# Reshaping a nanobody against an Asp23/Gls24 family protein

Our target was an Asp23/Gls24 family envelope stress response protein from Boudabousia liubingyangii: MAARAMNNTVRAATAEAFEVPTAAVSVSMQQDEAPLHVRVTTALPDKALASGTDLVTVLTTKRAALQPRLTHLLGAEVGTLDLTVASIYHPHEKEVTPTQRNRVE

Our starting binder was this nanobody: EVQLQASGGGLVQAGGSLRLSCAASGRTSSLLLLAWFRQAPGKEREFVTAILWPGDKPSYTDSVKGRFTISRDNAKNTVYLEMNSLKPEDTAVYYCATEVAIPLDGLKTSGNWAYWGQGTQVTVSS

Predicted structure:
């Protein structure tokens, strides 16, 4: 019920919809009253890019499915869902060590 | 900082073709998206196409679908816009822009893009 629980719910649902780890999702929302304004920044998995559809269509479709699901999970209307993609998630393949390997080369 | 250099514009007859280039330099490792915008005299700068920097999934405005193709050469950090079947209404200054994140509702709005190249003029005659 607290803001942390709502935030975690949004993060988990978003990660599931985008098929990315929850660590790849950041959430910001106001806690007052419905309708809620939810902002999400997420990764997009590389396989989401393999379809024949364009990027805007892919993202619009995922937002359209996620927004009503969040309303259901939170028990309050989500009036807006602002979506930002900030990275591409490559699940296993790059065998790239975590970021701390550090780039410093 | 990122620097973008657009080139390849010129004068061409209707029905002809041109290839624009946008070369990126500087801190390019965090770039996610590159787009082309164009601005005809007296008009607002309008979205033409965009491609994800690490991928190849483009998005196009309706008026250029089937005629324009965006592509990428990762080894040169360069994105290309191949323009075919050019029409006089394609006459504009073409700009490339790049961004580190994609706000879905603002992707086609020029004011939401952080890094811009200088424009290259495309003129389609007769």

The site combined target helix residues L55, V56, L59 and R63, a strand from D82 to V85, and loops carrying L49, D54 and I88. The binder's CDR3 lay against the strand and helix, CDR2 near target L49 and L55, and CDR1 over target V85 to I88.

Numbering runs sequentially along each chain and follows no antibody scheme. Every structure and binding outcome here was predicted by computer, and none was measured in an experiment.

## Candidate 1: L52->I, K57->A, S59->H, L104->Y

Let's begin in CDR2, where binder L52 rested on target L49 and L55, K57 hydrogen-bonded to the target L49 backbone, and S59 grazed target D54 and V56. In CDR3, L104 nestled among target V56, L59, R63 and L83.

Predicted affinity fell, and the starting design remained the running best. No reliable pose emerged to show which change mattered.

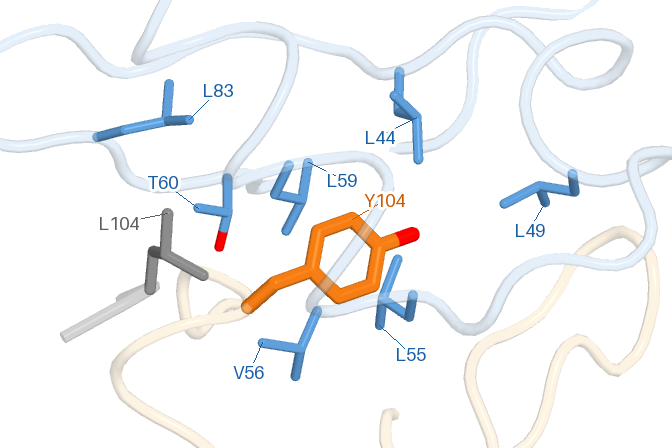
L104->Y overlaid on the earlier pose, with the old side chain gray, the new one orange and target residues, including V56, L59 and L83, blue. Each close-up shows one of several predicted models, with close polar atoms joined by dashes; the text follows the consensus of the predictions, so the two can differ.

## Candidate 2: V100->L, I102->P

In CDR3, V100 only brushed target A86, while I102 lay against target V85 and hydrogen-bonded to it, backbone to backbone.

Predicted binding was weaker than for the running best, and the pose was uncertain. Proline lacks a backbone NH and could have disrupted that pairing, although it was not tested alone.

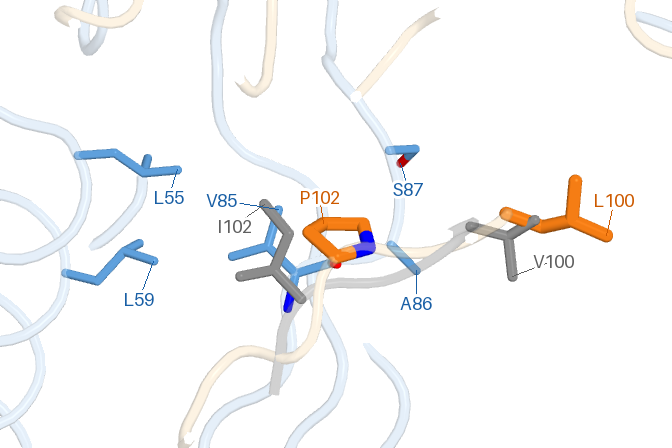
I102->P and V100->L overlaid on the earlier pose, near target V85 and A86.

## Candidate 3: L32->I, K57->S, S59->R, I102->Y

CDR1's L32 covered target V85 through I88, sharing V85 with binder I102. In CDR2, K57 touched target L49, T53 and D54, and S59 skimmed target D54 and V56.

This candidate was expected to be a weaker binder than the running best. It could not be placed reliably, so the cause stayed open.

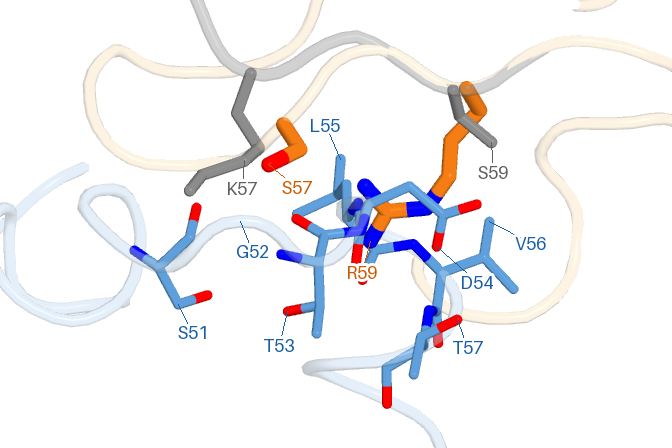
K57->S and S59->R overlaid on the earlier pose, near target T53, D54 and V56.

## Candidate 4: L32->Y, S59->A, I102->L, D105->G

Binder L32 and I102 both met target V85, and binder S59 made only glancing contact. CDR3's D105 formed a salt bridge with target R63, close to the like charge of target D82.

Predicted affinity was lower than the running best's, with no dependable pose. Glycine cannot keep that salt bridge, which offered one possible explanation among several.

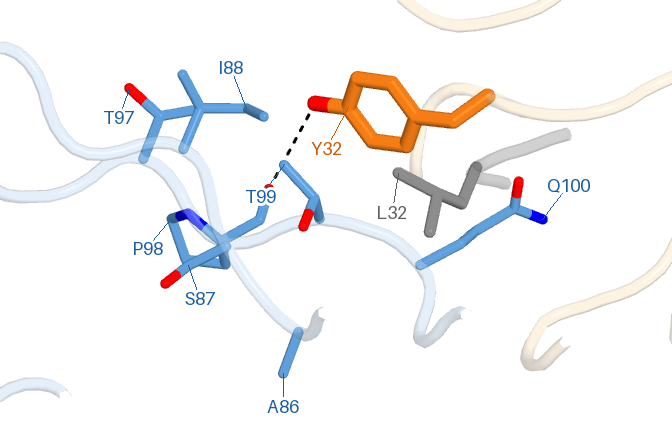
L32->Y with target A86, S87 and I88.

## Candidate 5: L33->R

Now consider a lone change in CDR1, where L33 just reached target L55.

Against the running best, predicted affinity fell. The pose was unresolved, and so faint an original contact explained little. Perhaps a long, charged side chain sat poorly beside that leucine, or disturbed the nanobody's own packing.

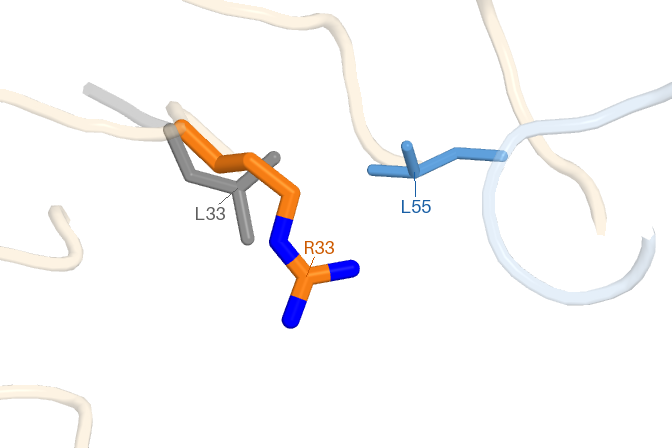
L33->R overlaid on the earlier pose, beside target L55.

## Candidate 6: L52->D, K57->H, L104->Y, K108->I

CDR2's L52 and K57 both touched target L49. In CDR3, L104 sat between the target's helix and strand, and K108 brushed target V56.

The result was weaker predicted binding than the running best's, without a trustworthy pose. Aspartate against the target's leucines may have been costly, since burying a charge strips away its water, but the other changes could also have contributed.

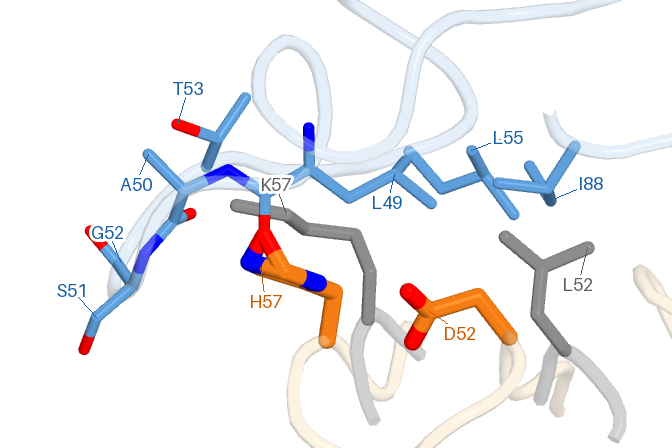
K57->H and L52->D with target L49, T53 and L55.

## Candidate 7: L32->A, P58->M, S59->T, L104->Y

Binder L32 spanned target V85 to I88, and L104 reached target L59 and L83. CDR2's P58 and S59 lightly touched the region around target D54.

Predicted affinity fell below that of the running best, and no clear placement emerged. Alanine may have covered too little surface, or tyrosine may have needed too much room.

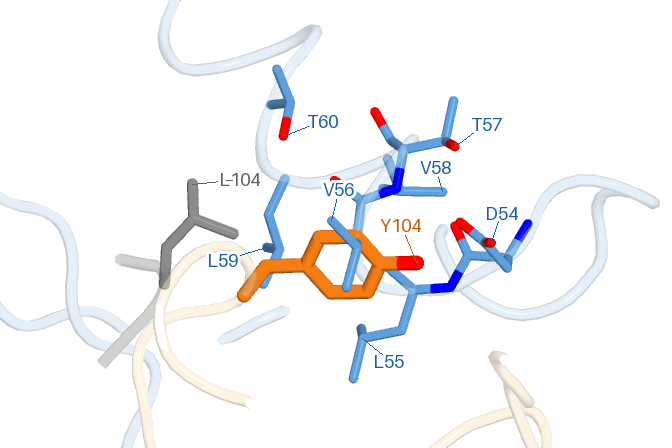
L104->Y overlaid on the earlier pose, near target V56, L59 and T60.

## Candidate 8: K108->D

This change reversed the charge of CDR3's K108, which grazed target V56.

The candidate was expected to be a weaker binder than the running best. Its pose was uncertain, and the old contact did not explain the loss.

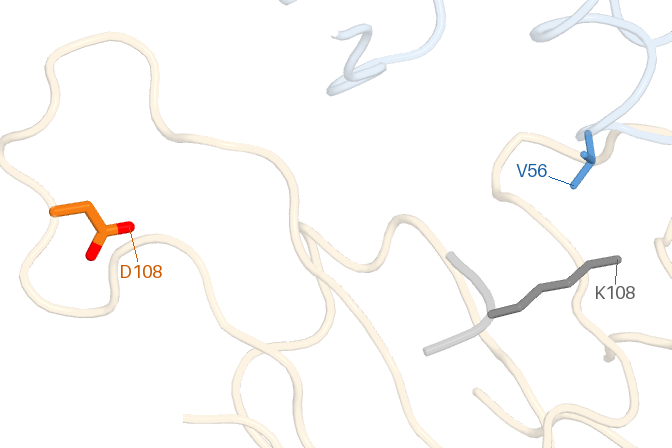
K108->D overlaid on the earlier pose, beside target V56.

## Candidate 9: L104->Q

Here binder L104 changed alone. Its side chain had fitted among target V56, L59, R63 and L83, while its backbone hydrogen-bonded to that of L83.

Predicted binding was weaker than for the running best. No convincing pose was found, but glutamine is close to leucine in size and much more polar, suggesting that this spot favored a hydrophobic side chain.

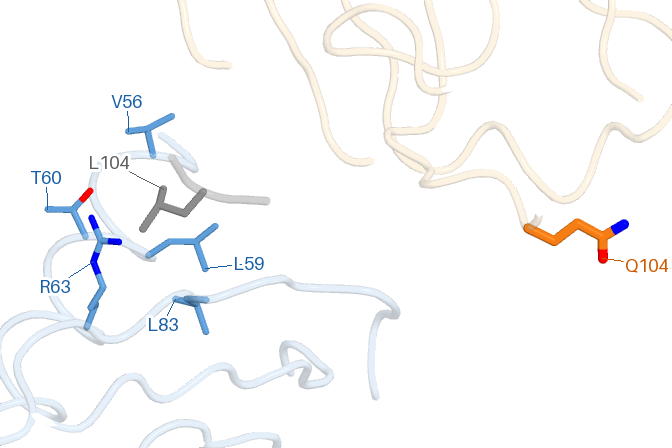
L104->Q overlaid on the earlier pose, among target L59, R63 and L83.

## Candidate 10: L52->D, S59->N, I102->L, L104->F

In CDR2, L52 leaned on target L49 and L55, and S59 skimmed target D54 and V56. CDR3's I102 and L104 paired with the target strand at V85 and L83.

Predicted affinity was lower, leaving the starting design as the running best. The pose was unreliable, so the new charge and the altered hydrophobic shapes all remained suspects.

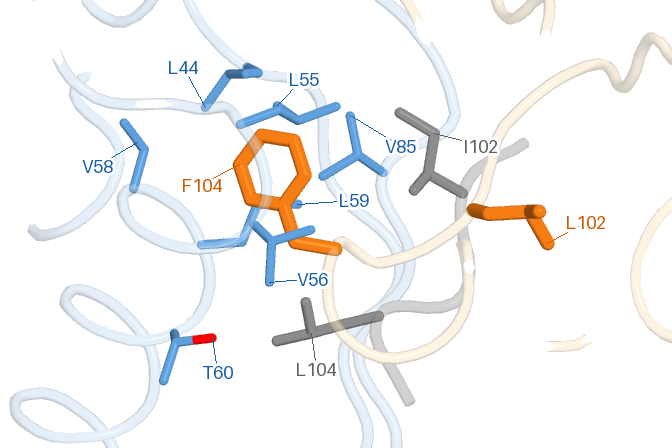
L104->F and I102->L overlaid on the earlier pose, near target V56, L59 and V85.

## Candidate 11: P54->W

CDR2's P54, which only brushed target I88, became a bulky tryptophan.

Predicted affinity was essentially unchanged, and the running best stayed. The tryptophan found no lasting contact with the target, which probably explained why its extra surface brought nothing.

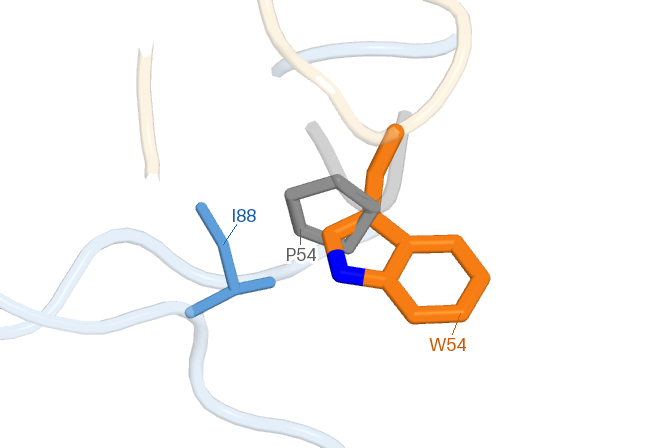
P54->W with target I88.

## Candidate 12: K57->A

Recall that CDR2's K57 lay along target L49, T53 and D54 and hydrogen-bonded to the L49 backbone. Alanine cut its side chain to a methyl group.

Predicted affinity rose sharply, making this the running best. Binder A57 still touched target L49, and binder S59 gained a hydrogen bond to target D54. Removing the long lysine may have let the loop settle more comfortably. Notice that candidate 1 had included this same change, whose benefit was evidently masked by its companions.

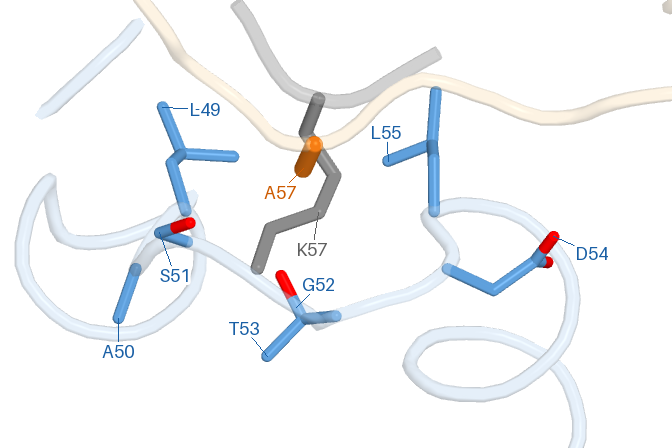
K57->A with target L49, T53 and D54.

## Candidate 13: P58->V, V100->M

With A57 carried forward, binder P58 lightly touched target T53 to L55, and binder V100 grazed target A86.

Predicted binding stayed about level, so neither change was kept. Binder V58 made backbone hydrogen bonds with target T53 and L55, and A57 with target L49, while M100 remained peripheral. However, binder S59 lost its bond to target D54, and I102 its packing against target V85. The gains and losses plausibly cancelled.

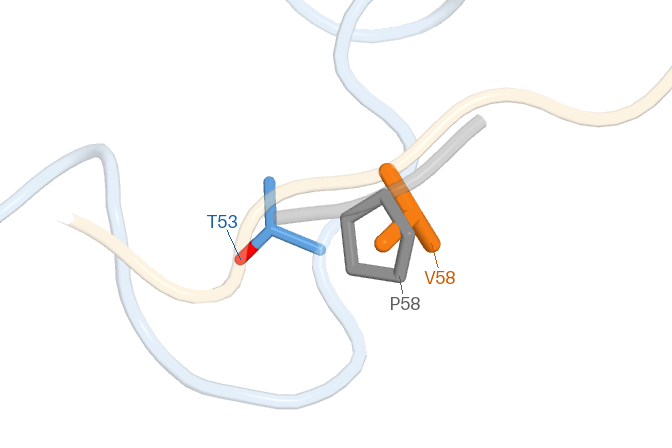
P58->V with target T53.

## Candidate 14: P54->E, A101->E

In the running best, CDR2's P54 had no persistent target contact, while CDR3's A101 rested on target A86.

Predicted affinity was higher, and both glutamates joined the running best. Binder E54 lay against target I88 and H90 and hydrogen-bonded to the histidine. Binder E101 reached target T84 as well as A86, and K108 settled onto target V56, though L32 left target S87. Longer reach and a polar partner probably helped, but neither change could be credited alone.

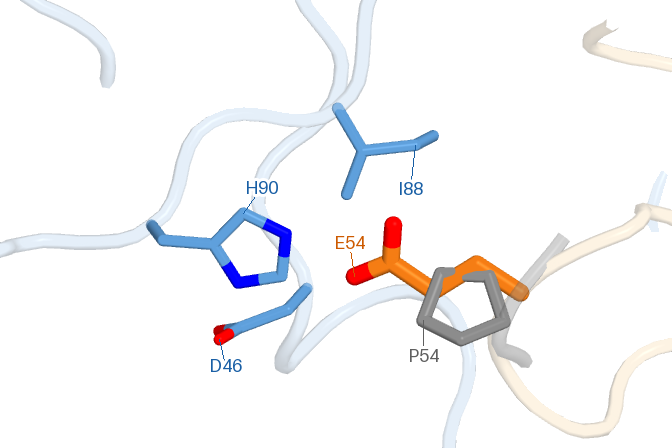
P54->E with target D46, I88 and H90.

## Candidate 15: I102->F

By now CDR3's I102 touched target L55 and V85, with its backbone still bonded to V85.

This candidate was expected to be a stronger binder and became the running best. F102 kept the V85 contacts and reached target L59 in place of L55, so the larger ring may have better filled the space between strand and helix. CDR2 also shifted: P58 took over from A57 in bonding to the target L55 backbone, and binder D56 lost a hydrogen bond to target S51.

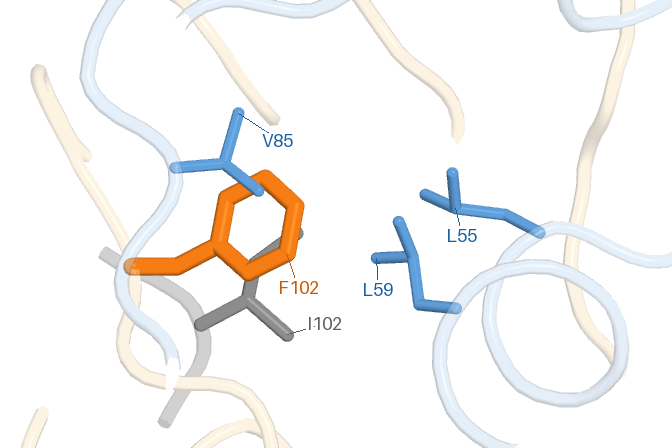
I102->F with target L55, L59 and V85.

## Candidate 16: G55->V, P58->S, V100->F, P103->D

In CDR2, G55 had no stable target contact, and P58 bonded to the target L55 backbone. In CDR3, V100 brushed target A86, and P103 skimmed target L83 and T84.

Predicted binding was stronger, and the whole set entered the running best. Binder V55 now pressed against target D46, K47 and I88. S58 kept the backbone bond, F100 and D103 stayed marginal, and binder D56 lost touch with target S51. Valine's added packing was the most visible explanation, though no candidate isolated it.

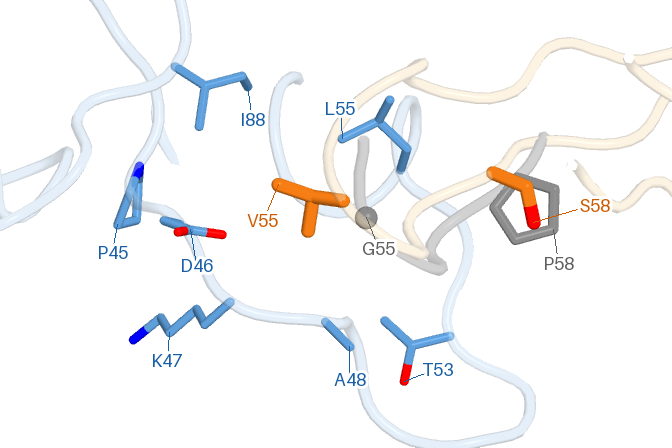
P58->S and G55->V with target D46, K47, L55 and I88.

## Candidate 17: L32->I, L104->K

Binder L32 covered target V85 to I88, while L104 lay against target L59, R63 and L83.

Predicted affinity fell steeply, and the running best stood. No credible pose emerged to separate the effect of isoleucine's different branching from that of lysine's charge.

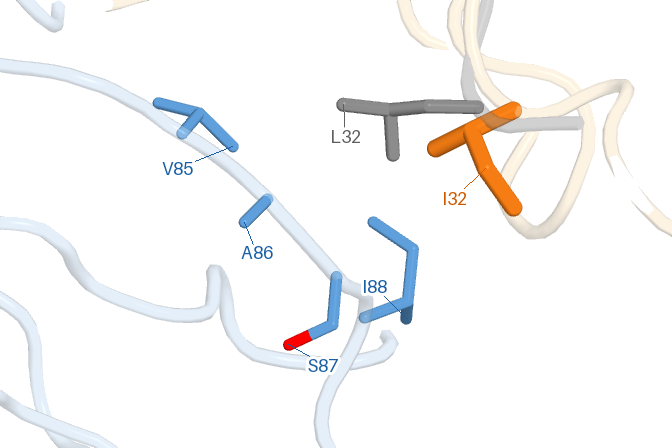
L32->I overlaid on the earlier pose, beside target V85 to I88.

## Candidate 18: L104->K

What about the lysine alone? It replaced the same CDR3 leucine beside target L59, R63 and L83, with binder L32 intact.

Predicted binding was far weaker than for the running best, so this change sufficed for a large loss. The pose was again uncertain, but a positive charge probably suited neither the target's leucines nor its R63.

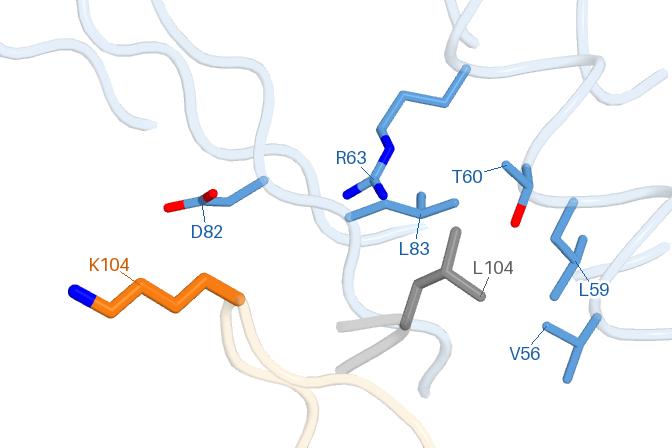
L104->K overlaid on the earlier pose, among target L59, R63 and L83.

## The overall best and its lessons

Candidate 16 was the overall best: EVQLQASGGGLVQAGGSLRLSCAASGRTSSLLLLAWFRQAPGKEREFVTAILWEVDASSYTDSVKGRFTISRDNAKNTVYLEMNSLKPEDTAVYYCATEFEFDLDGLKTSGNWAYWGQGTQVTVSS

It carried P54->E, G55->V, K57->A, P58->S, V100->F, A101->E, I102->F and P103->D. Its interface was modelled with confidence, and its predicted affinity was far higher than the starting design's.

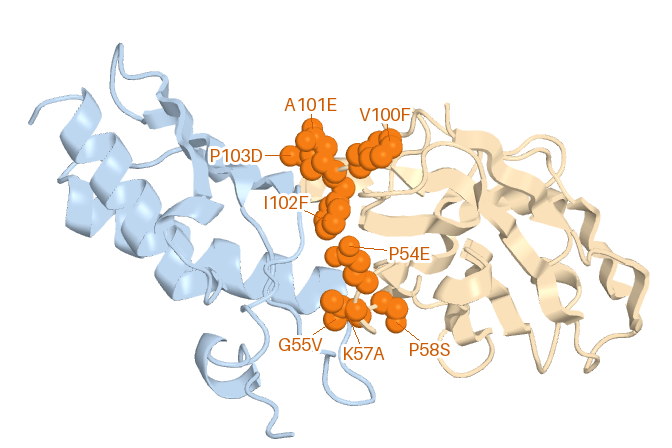
The final complex, with the target pale blue, the binder pale orange and the changed side chains as orange spheres.

So what did this target want? The predictions favored a CDR3 whose backbone paired with target L83 and V85, with phenylalanine at binder position 102 and leucine at 104 reaching the helix. Around these, binder L32, L52 and L107 covered hydrophobic surface, and D105 met target R63.

In CDR2, they favored a small alanine at 57, with S59 and the framework's Y60 hydrogen-bonding to target D54. Glutamates at binder positions 54 and 101 and valine at 55 extended the interface, though their support came only from combined changes.

They argued against polar or charged replacements for binder L104, especially lysine, and against arginine at 33 or aspartate at 108. Aromatics at 104, aspartate at 52 and replacements for L32 appeared only in combinations with weaker predicted binding, so the case for avoiding them was less certain.